Engineer: The target is a bacterial DUF433 domain-containing protein, and the binder is an antibody Fv.

Target sequence: MKVLHKTKHPYIVKVEGVCGGKPVVSGTRIPVWIIAGWLKQGYAPEQIKNEIYPTLSLAEIYHALSFYYENQEEIEQDIRYNNPSEEELARRARRWKKLSSLRSIDHEKGLP

Starting design: VH: QITLKESGPTLVKPTQTLTLTCTFSGFDLILLGMMVSWIRQPPGKALEWLASIDFNDGKYYNPSLKSRLTVTKDTSKNQVVLTMTNMDPVDTATYYCARFDLSKFDYWGQGTLVTVSS VL: DIQMTQSPSSLSTSVGDRVTITCRASQDIEDELAWYQQKPGKAPKLLIYDADKLQSGVASRFSGSGSGTDFTFTISSLQPEDVATYFCQQSDTWPFTFGQGTKLEIK

Backbone model:
């Protein structure tokens, strides 16, 4: 059983073996640092939900950003350590937009 | 270091359902454009993509096999599971789990040979 | 589905020779093309992605070129450890498809 550490933010936890024990959205493997990374690329919270992580609620995203602003030095260090440059994140966004626009996602079966 | 490993039965009888599990480590499935995929290779034949599951739980299936395939992930364990129904001897192949990153399958499991026979 | 056709299907040549393998897509796939090496009983190994980009940790004697429908894979100077089957793969359109492979042998 993985050890779960709660934070002052209800939706933000640290779980042993998940993203190196870094703060994540509870019940997911999505770390605060990647949500903050998308914000720094100019994505609004609504765009992060609608275009990148549609399974997250806006509440979860805003709690992750609140955690980021309360812990900026820690999260900025996590961003630098994982080294997704601003250019690399932008490249991924452009490529994924192309891939997803060419293929409708069929959560049941099949391709568009 | 990034690893993927396939596990499941190596012998299946015709008409049975195959269930394979991919356990991966050294990365989390969180990046835009990253997927975990299942690919098979019949002996001496070309590779055939079967299914993928992406960072947002999007699921993609080869249309030629879509009625027989289901891919899921276990969010707690870095595992991806493939289920393939109604197995036939022509489905005998090595089954690979591989990571897809935007345009490339950059990391592959060692593969598991699944033989379908009476 | 996009058909990926490789040429030649097999090739026998000498250590130190330049090797060229081609891959043709049945429709324009821009630069969404990868090359893999596979040795008997082993998983494929990625060599080239996005038509011409060398994967990290891969020897510089391997290269790729092309765009659209016609792609070329080159080994500048064949080494004994390069005996394998090589195949291309497109990622432009679902389903992802692979070439049938080119078996490379040393004389």
């Amino acid at each position: 059983m993985k050890v779960l550490h709660k934070t002052k933010h209800p939706y933000i936890v640290k779980v042993e073996g998940v993203c190196g024990g870094k703060p994540v959205v509870s019940g997911t493997r999505i770390p605060v640092w990647i949500i903050a990374g998308w914000l720094k690329q100019g994505y609004a919270p609504e765009q992060i939900k609608n275009e990148i992580y549609p399974t997250l609620s806006l509440a979860e995203i805003y709690h992750a950003l609140s955690f980021y602003y309360e812990n900026q030095e820690e999260i900025e260090q996590d961003i630098r350590y994982n080294n997704p440059s601003e250019e690399e994140l932008a490249r991924r966004a452009r490529r994924w937009k192309k891939l997803s626009s060419l293929r409708s996602i069929d959560h049941e079966k099949g391709l568009p | 270091q990034i690893t993927l490993k396939e596990s499941g039965p190596t012998l299946v009888k015709p008409t049975q359902t195959l269930t394979l599990t991919c356990t991966f480590s050294g990365f989390d499935l969180i990046l835009l454009g990253m997927m975990v995929s299942w690919i098979r290779q019949p002996p001496g034949k070309a590779l055939e993509w079967l299914a993928s599951i992406d960072f947002n739980d999007g699921k993609y299936y080869n249309p030629s096999l879509k009625s027989r395939l289901t891919v899921t992930k276990d969010t707690s364990k870095n595992q991806v599971v493939l289920t393939m129904t109604n197995m036939d001897p022509v489905d005998t192949a090595t089954y690979y789990c591989a990571r897809f990153d935007l345009s490339k399958f950059d990391y592959w499991g060692q593969g598991t040979l699944v033989t379908v026979s009476s | 589905d996009i058909q990926m056709t490789q040429s030649p299907s097999s090739l026998s040549t000498s250590v130190g020779d330049r090797v060229t393998i081609t891959c043709r897509a049945s429709q324009d796939i821009e630069d969404e093309l990868a090359w893999y090496q596979q040795k008997p009983g082993k998983a494929p190994k990625l060599l080239i992605y996005d038509a011409d980009k060398l994967q990290s940790g891969v020897a510089s004697r391997f290269s790729g070129s092309g765009s659209g429908t016609d792609f070329t894979f080159t080994i500048s100077s064949l080494q004994p450890e390069d005996v394998a089957t090589y195949f291309c793969q497109q990622s432009d359109t679902w389903p992802f498809t692979f070439g049938q492979g080119t078996k490379l042998e040393i004389k």

How does this design sit on the target?

Analyst: VH CDR-H1 lies against a hydrophobic patch, with its Leu32 among target Trp38, Ile52, Arg92, Ala93 and Trp96. VH Phe55 shares that patch, and VH Ile30 rests on target Pro31 and Ile34. Acidic side chains form salt bridges to basic target residues: VH Asp28 to Arg29, VH Asp101 to Arg92, and VL Glu32 to Arg95 and Lys98. Numbering runs sequentially along each chain and follows no antibody scheme. All structures and outcomes here are computed, not measured in a lab.

Engineer: The first round is VH S103R, in CDR-H3. What happens?

Analyst: The predicted effect is neutral. Serine only grazes target Arg95, while arginine lies against it, bringing two positive charges together. The added contact may offset the repulsion. VH Asn56 also loses its hydrogen bond to the backbone of target Ile52. The starting sequence remains the working design.

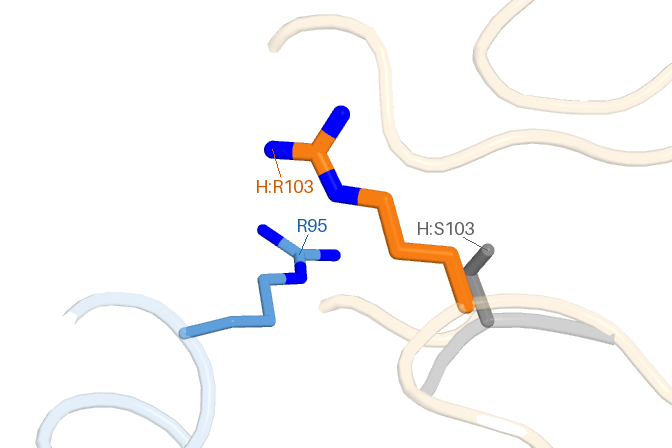
VH S103R beside target Arg95, with the old side chain in gray, the new one in orange and the target in blue. In every panel, a dashed line is a polar contact in that particular model; the text goes by what most predictions agree on, which may be fewer bonds.

Engineer: What about VH D101R, in the same loop?

Analyst: It is predicted to destabilize the complex and is dropped. Aspartate forms a salt bridge with target Arg92, so reversing the charge probably turns attraction into repulsion. The variant cannot be placed reliably, which leaves that an inference.

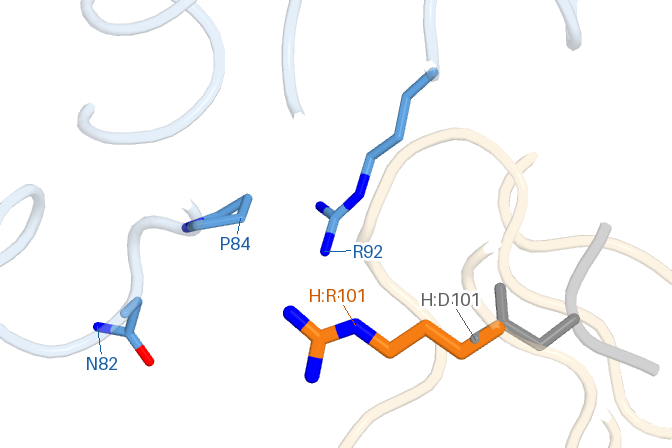
VH D101R with target Asn82, Pro84 and Arg92.

Engineer: How does VL E32D, in CDR-L1, fare?

Analyst: Predicted stability stays about the same. The shorter acid keeps the salt bridges to target Arg95 and Lys98 but no longer lies along Arg95, and VH Leu32 loses touch with target Ile52. The working design keeps glutamate.

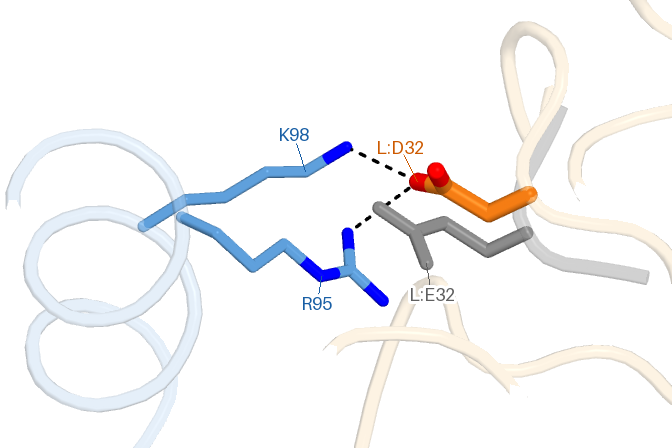
VL E32D with target Arg95 and Lys98.

Engineer: And an aromatic ring there, VL E32W?

Analyst: Again the predicted effect is neutral, and the change is set aside. Tryptophan rests against target Arg95 but gives up the salt bridges. New contacts may compensate: VL Asp50 pairs with target Arg91, and VH Asn56 hydrogen-bonds to target Thr55.

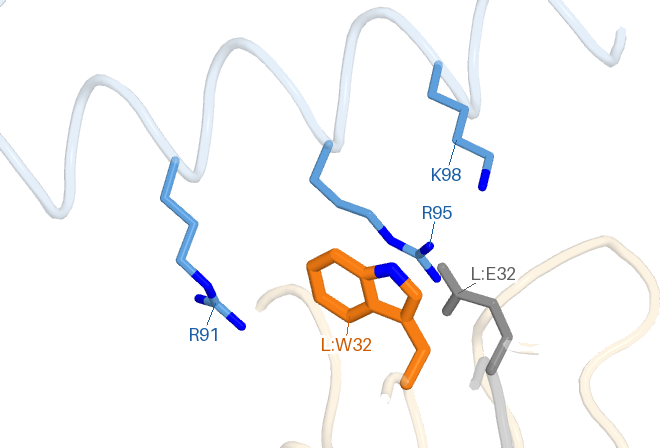
VL E32W with target Arg91, Arg95 and Lys98.

Engineer: What does the amide, VL E32Q, do?

Analyst: It is predicted neither to stabilize nor to destabilize the complex, so glutamate stays. Glutamine remains against target Arg95 and hydrogen-bonds to it, while VH gains hydrogen bonds to target Cys19 and Thr55. Together, these variants suggest that VL position 32 tolerates varied side chains and does not require a charge.

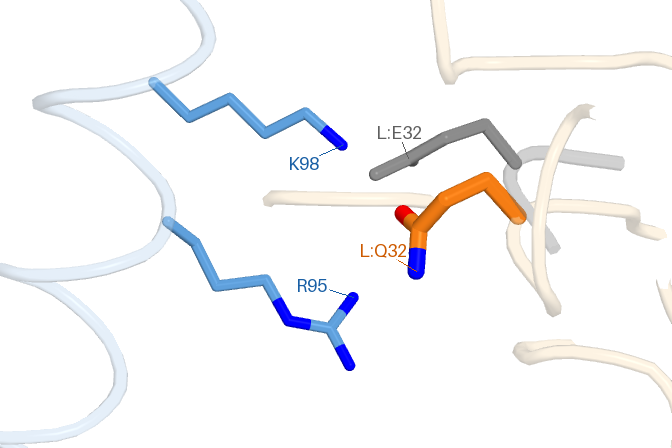
VL E32Q with target Arg95 and Lys98.

Engineer: Next is VH K59V, in CDR-H2.

Analyst: Its predicted effect is neutral, and it is not kept. Lysine brushes target Asp106 and His107, and valine brushes target Arg103, so neither seems to contribute much. VH Phe55 loses contact with target Trp96 at no evident cost.

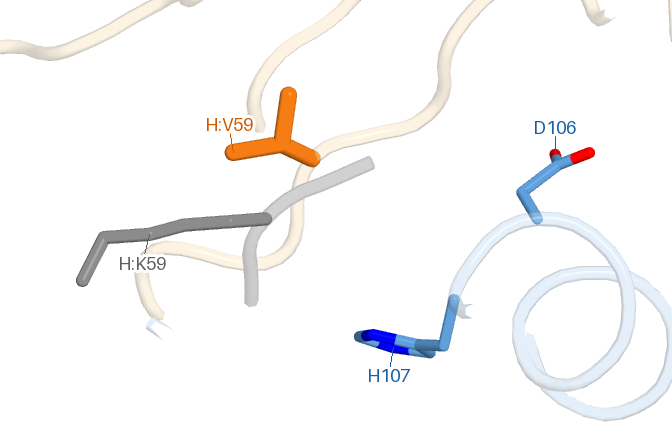
VH K59V with target Asp106 and His107.

Engineer: How about VH D28W, in CDR-H1?

Analyst: The predicted effect is negative, so aspartate stays. It sits against target Cys19 and forms a salt bridge with target Arg29. Tryptophan cannot supply that charge and may be too bulky, though the modelled arrangement is too uncertain to show its contacts.

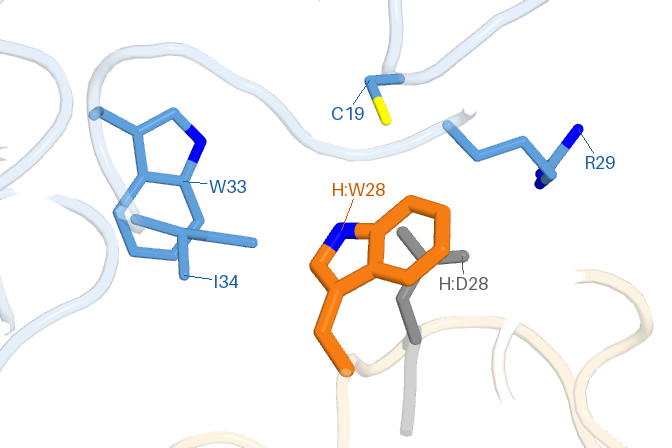
VH D28W with target Cys19, Arg29, Trp33 and Ile34.

Engineer: What follows from VL P95M, in CDR-L3?

Analyst: Predicted stability is essentially unchanged. Neither proline nor methionine makes a consistent contact with the target, which probably explains the indifference. Proline remains.

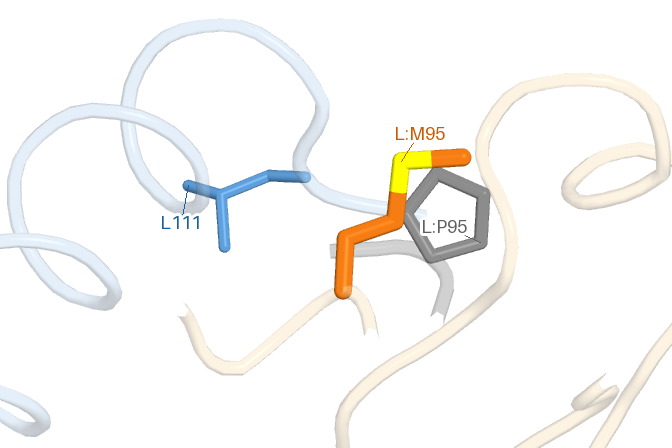
VL P95M with target Leu111.

Engineer: And VH G33M, in CDR-H1?

Analyst: This change is predicted to stabilize the complex, and it enters the working design. Glycine hardly reaches target Trp96, whereas methionine nestles against target Arg92, Arg95, Trp96 and Leu99. Its flexible, nonpolar side chain plausibly fills space between the ring, the leucine and the arginines' hydrocarbon stems. Neighbors adjust: VH Ile30, Met35 and Phe55 lose some packing, while VH Asn56 and VL Asp92 gain hydrogen bonds to target Thr55 and Lys98, respectively.

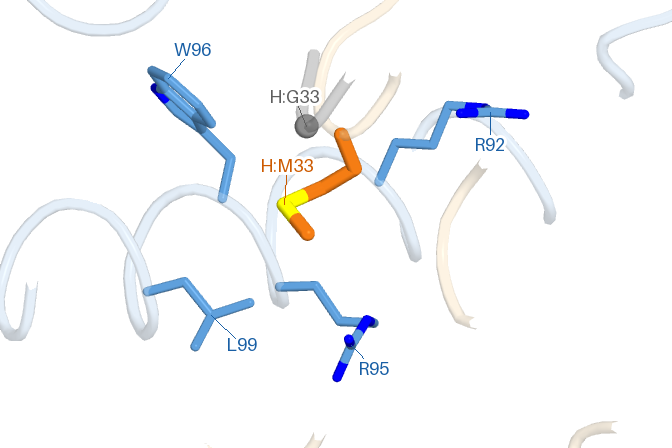
VH G33M with target Arg92, Arg95, Trp96 and Leu99.

Engineer: On that background, what does VH F100S do in CDR-H3?

Analyst: It is predicted to destabilize the complex and is discarded. Phenylalanine only skims target Arg95, and the serine variant has no dependable placement, so direct contacts do not explain the result. The ring may support the loop's shape.

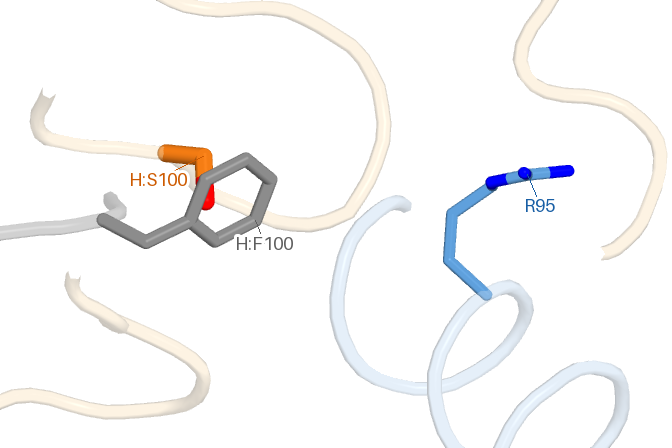
VH F100S with target Arg95.

Engineer: What about VH N56L, in CDR-H2?

Analyst: Here the predicted effect is neutral. Asparagine's hydrogen bond to target Thr55 gives way to leucine's contact with target Tyr53 and Trp96, apparently an even trade. Asparagine is retained.

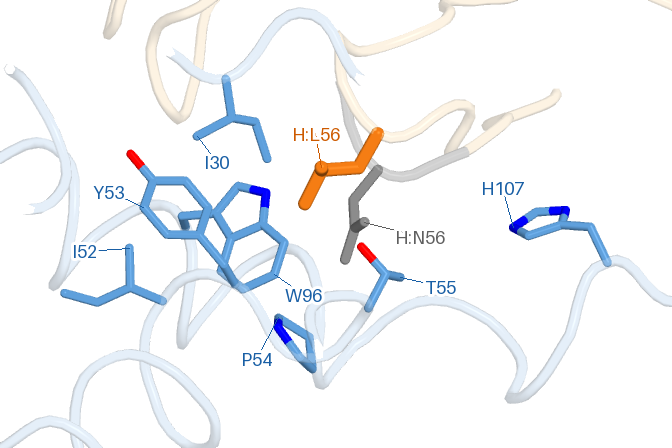
VH N56L with target residues including Tyr53, Thr55 and Trp96.

Engineer: How does VH L31Q, in CDR-H1, turn out?

Analyst: The predicted effect is positive, and glutamine joins the working design. Like leucine, it leans on target Arg92, but its amide also hydrogen-bonds to target Asn83, suggesting that this spot suits a polar tip. Elsewhere, VH Asp28 gains a hydrogen bond to the backbone of target Cys19, VH Phe55 regains target Ile52, and VH Asn56 loses its bond to target Thr55.

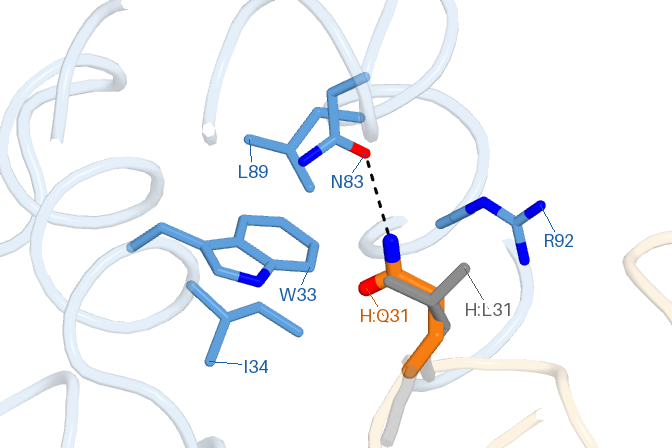
VH L31Q with target Trp33, Ile34, Asn83, Leu89 and Arg92.

Engineer: And VH F55H, in CDR-H2?

Analyst: Histidine is predicted to stabilize the complex and is carried forward. It preserves phenylalanine's ring contacts with target Tyr53 and Trp96, and replaces packing against target Ile52 with a hydrogen bond to that residue's backbone. A ring that can also donate a hydrogen bond seems to suit this site. VH Gln31 loses its bond to target Asn83, so that bond appears dispensable.

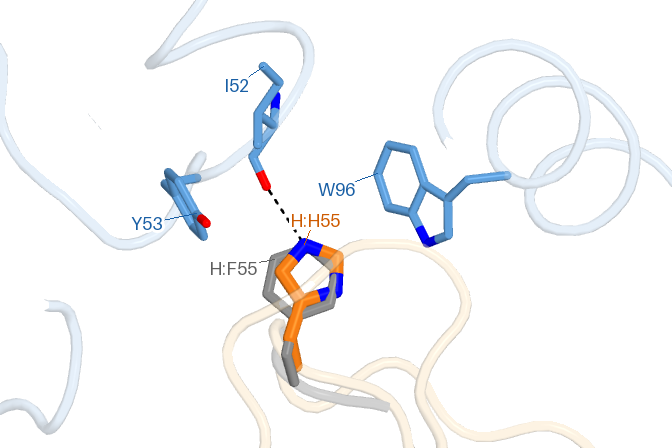
VH F55H with target Ile52, Tyr53 and Trp96.

Engineer: The next round combines VH L32R in CDR-H1, VH Y61Q in CDR-H2 and VL S91E in CDR-L3. What is the result?

Analyst: The predicted effect is strongly negative, and none is kept. VH Arg32 retains the backbone hydrogen bond to target Arg92 but loses all of leucine's packing, including that with target Trp38, Ile52 and Trp96. VH Gln61 gives up tyrosine's contact with target Lys109 and scarcely reaches target Asp106. VL Glu91 keeps the backbone bond to target Arg95 but loses serine's side-chain bond. The binder shifts, with CDR-H1 losing contact with target Cys19 and Pro31. Putting a charge into the hydrophobic patch is a likely cause, but no change is tested alone.

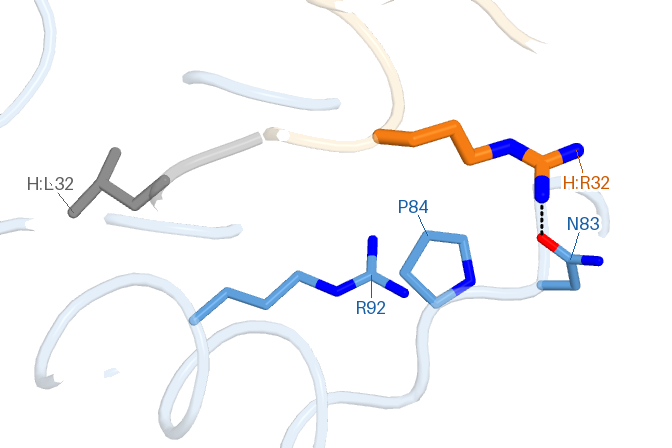
VH L32R with target Asn83, Pro84 and Arg92, the old binder overlaid on the new pose.

Engineer: Another round combines VH D28E in CDR-H1 with VH L102N and S103D in CDR-H3. What is the result?

Analyst: Together they are predicted to stabilize the complex greatly, and all enter the working design. VH Glu28 keeps aspartate's contacts with target Cys19 and Arg29. VH Asn102 loses leucine's packing against target Arg91, keeps its contact with target Arg92 and backbone bond to target Arg95, and adds hydrogen bonds to target Glu88 and Arg95. VH Asp103 forms a salt bridge with target Arg91, which serine only grazes, although it also approaches the like-charged target Glu88. VL Asp31 pairs with that arginine too. A richer polar network on this charged helix probably explains the gain, but no single change can take the credit.

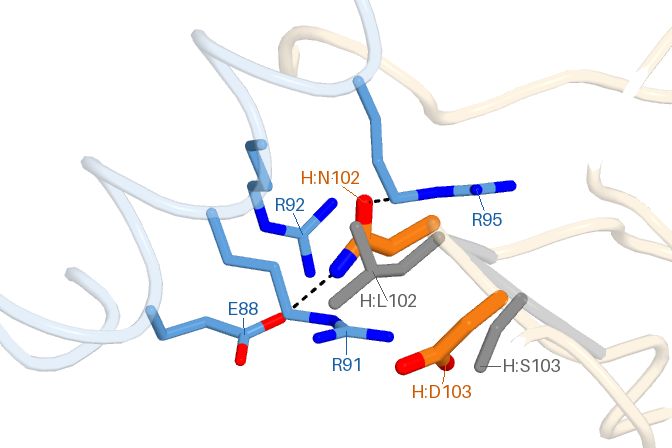
VH L102N and S103D with target Glu88, Arg91, Arg92 and Arg95.

Engineer: Which design comes out best overall?

Analyst: The one carrying VH D28E, L31Q, G33M, F55H, L102N and S103D, with VL unchanged. Its complex is predicted to be far more stable than the starting one, and its interface is modelled with confidence.

Final design: VH: QITLKESGPTLVKPTQTLTLTCTFSGFELIQLMMMVSWIRQPPGKALEWLASIDHNDGKYYNPSLKSRLTVTKDTSKNQVVLTMTNMDPVDTATYYCARFDNDKFDYWGQGTLVTVSS VL: DIQMTQSPSSLSTSVGDRVTITCRASQDIEDELAWYQQKPGKAPKLLIYDADKLQSGVASRFSGSGSGTDFTFTISSLQPEDVATYFCQQSDTWPFTFGQGTKLEIK

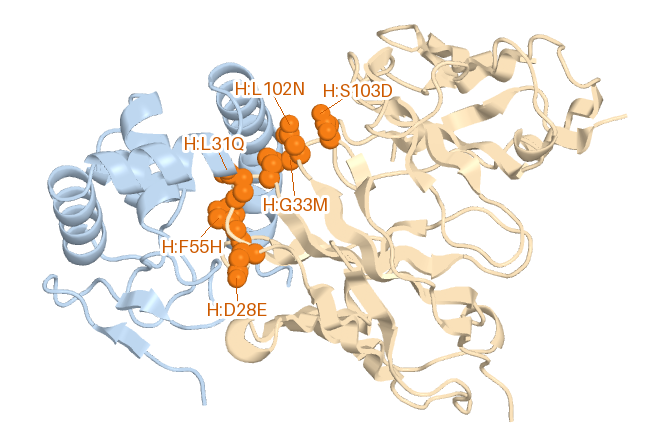
The whole final complex, with the target pale blue, the binder pale orange and side chains that differ from the start as orange spheres.

Engineer: So what does this target want from a binder?

Analyst: The predictions favor a nonpolar center around target Trp96: leucine at VH 32 and methionine at VH 33, with histidine at VH 55 offering both a ring and a hydrogen bond. Around it they favor acids at VH 28 and 101, facing target Arg29 and Arg92, and glutamine at VH 31. Asparagine at VH 102 and aspartate at VH 103 suit the charged helix, though they are supported only as a set with VH Glu28.

VL 32 and 95 and VH 56 and 59 tolerate the replacements tried without predicted gain. The predictions argue against reversing the charge at VH 101, swapping the acid at VH 28 for a bulky ring, shrinking VH Phe100 to serine and, less certainly, placing a charge at VH 32.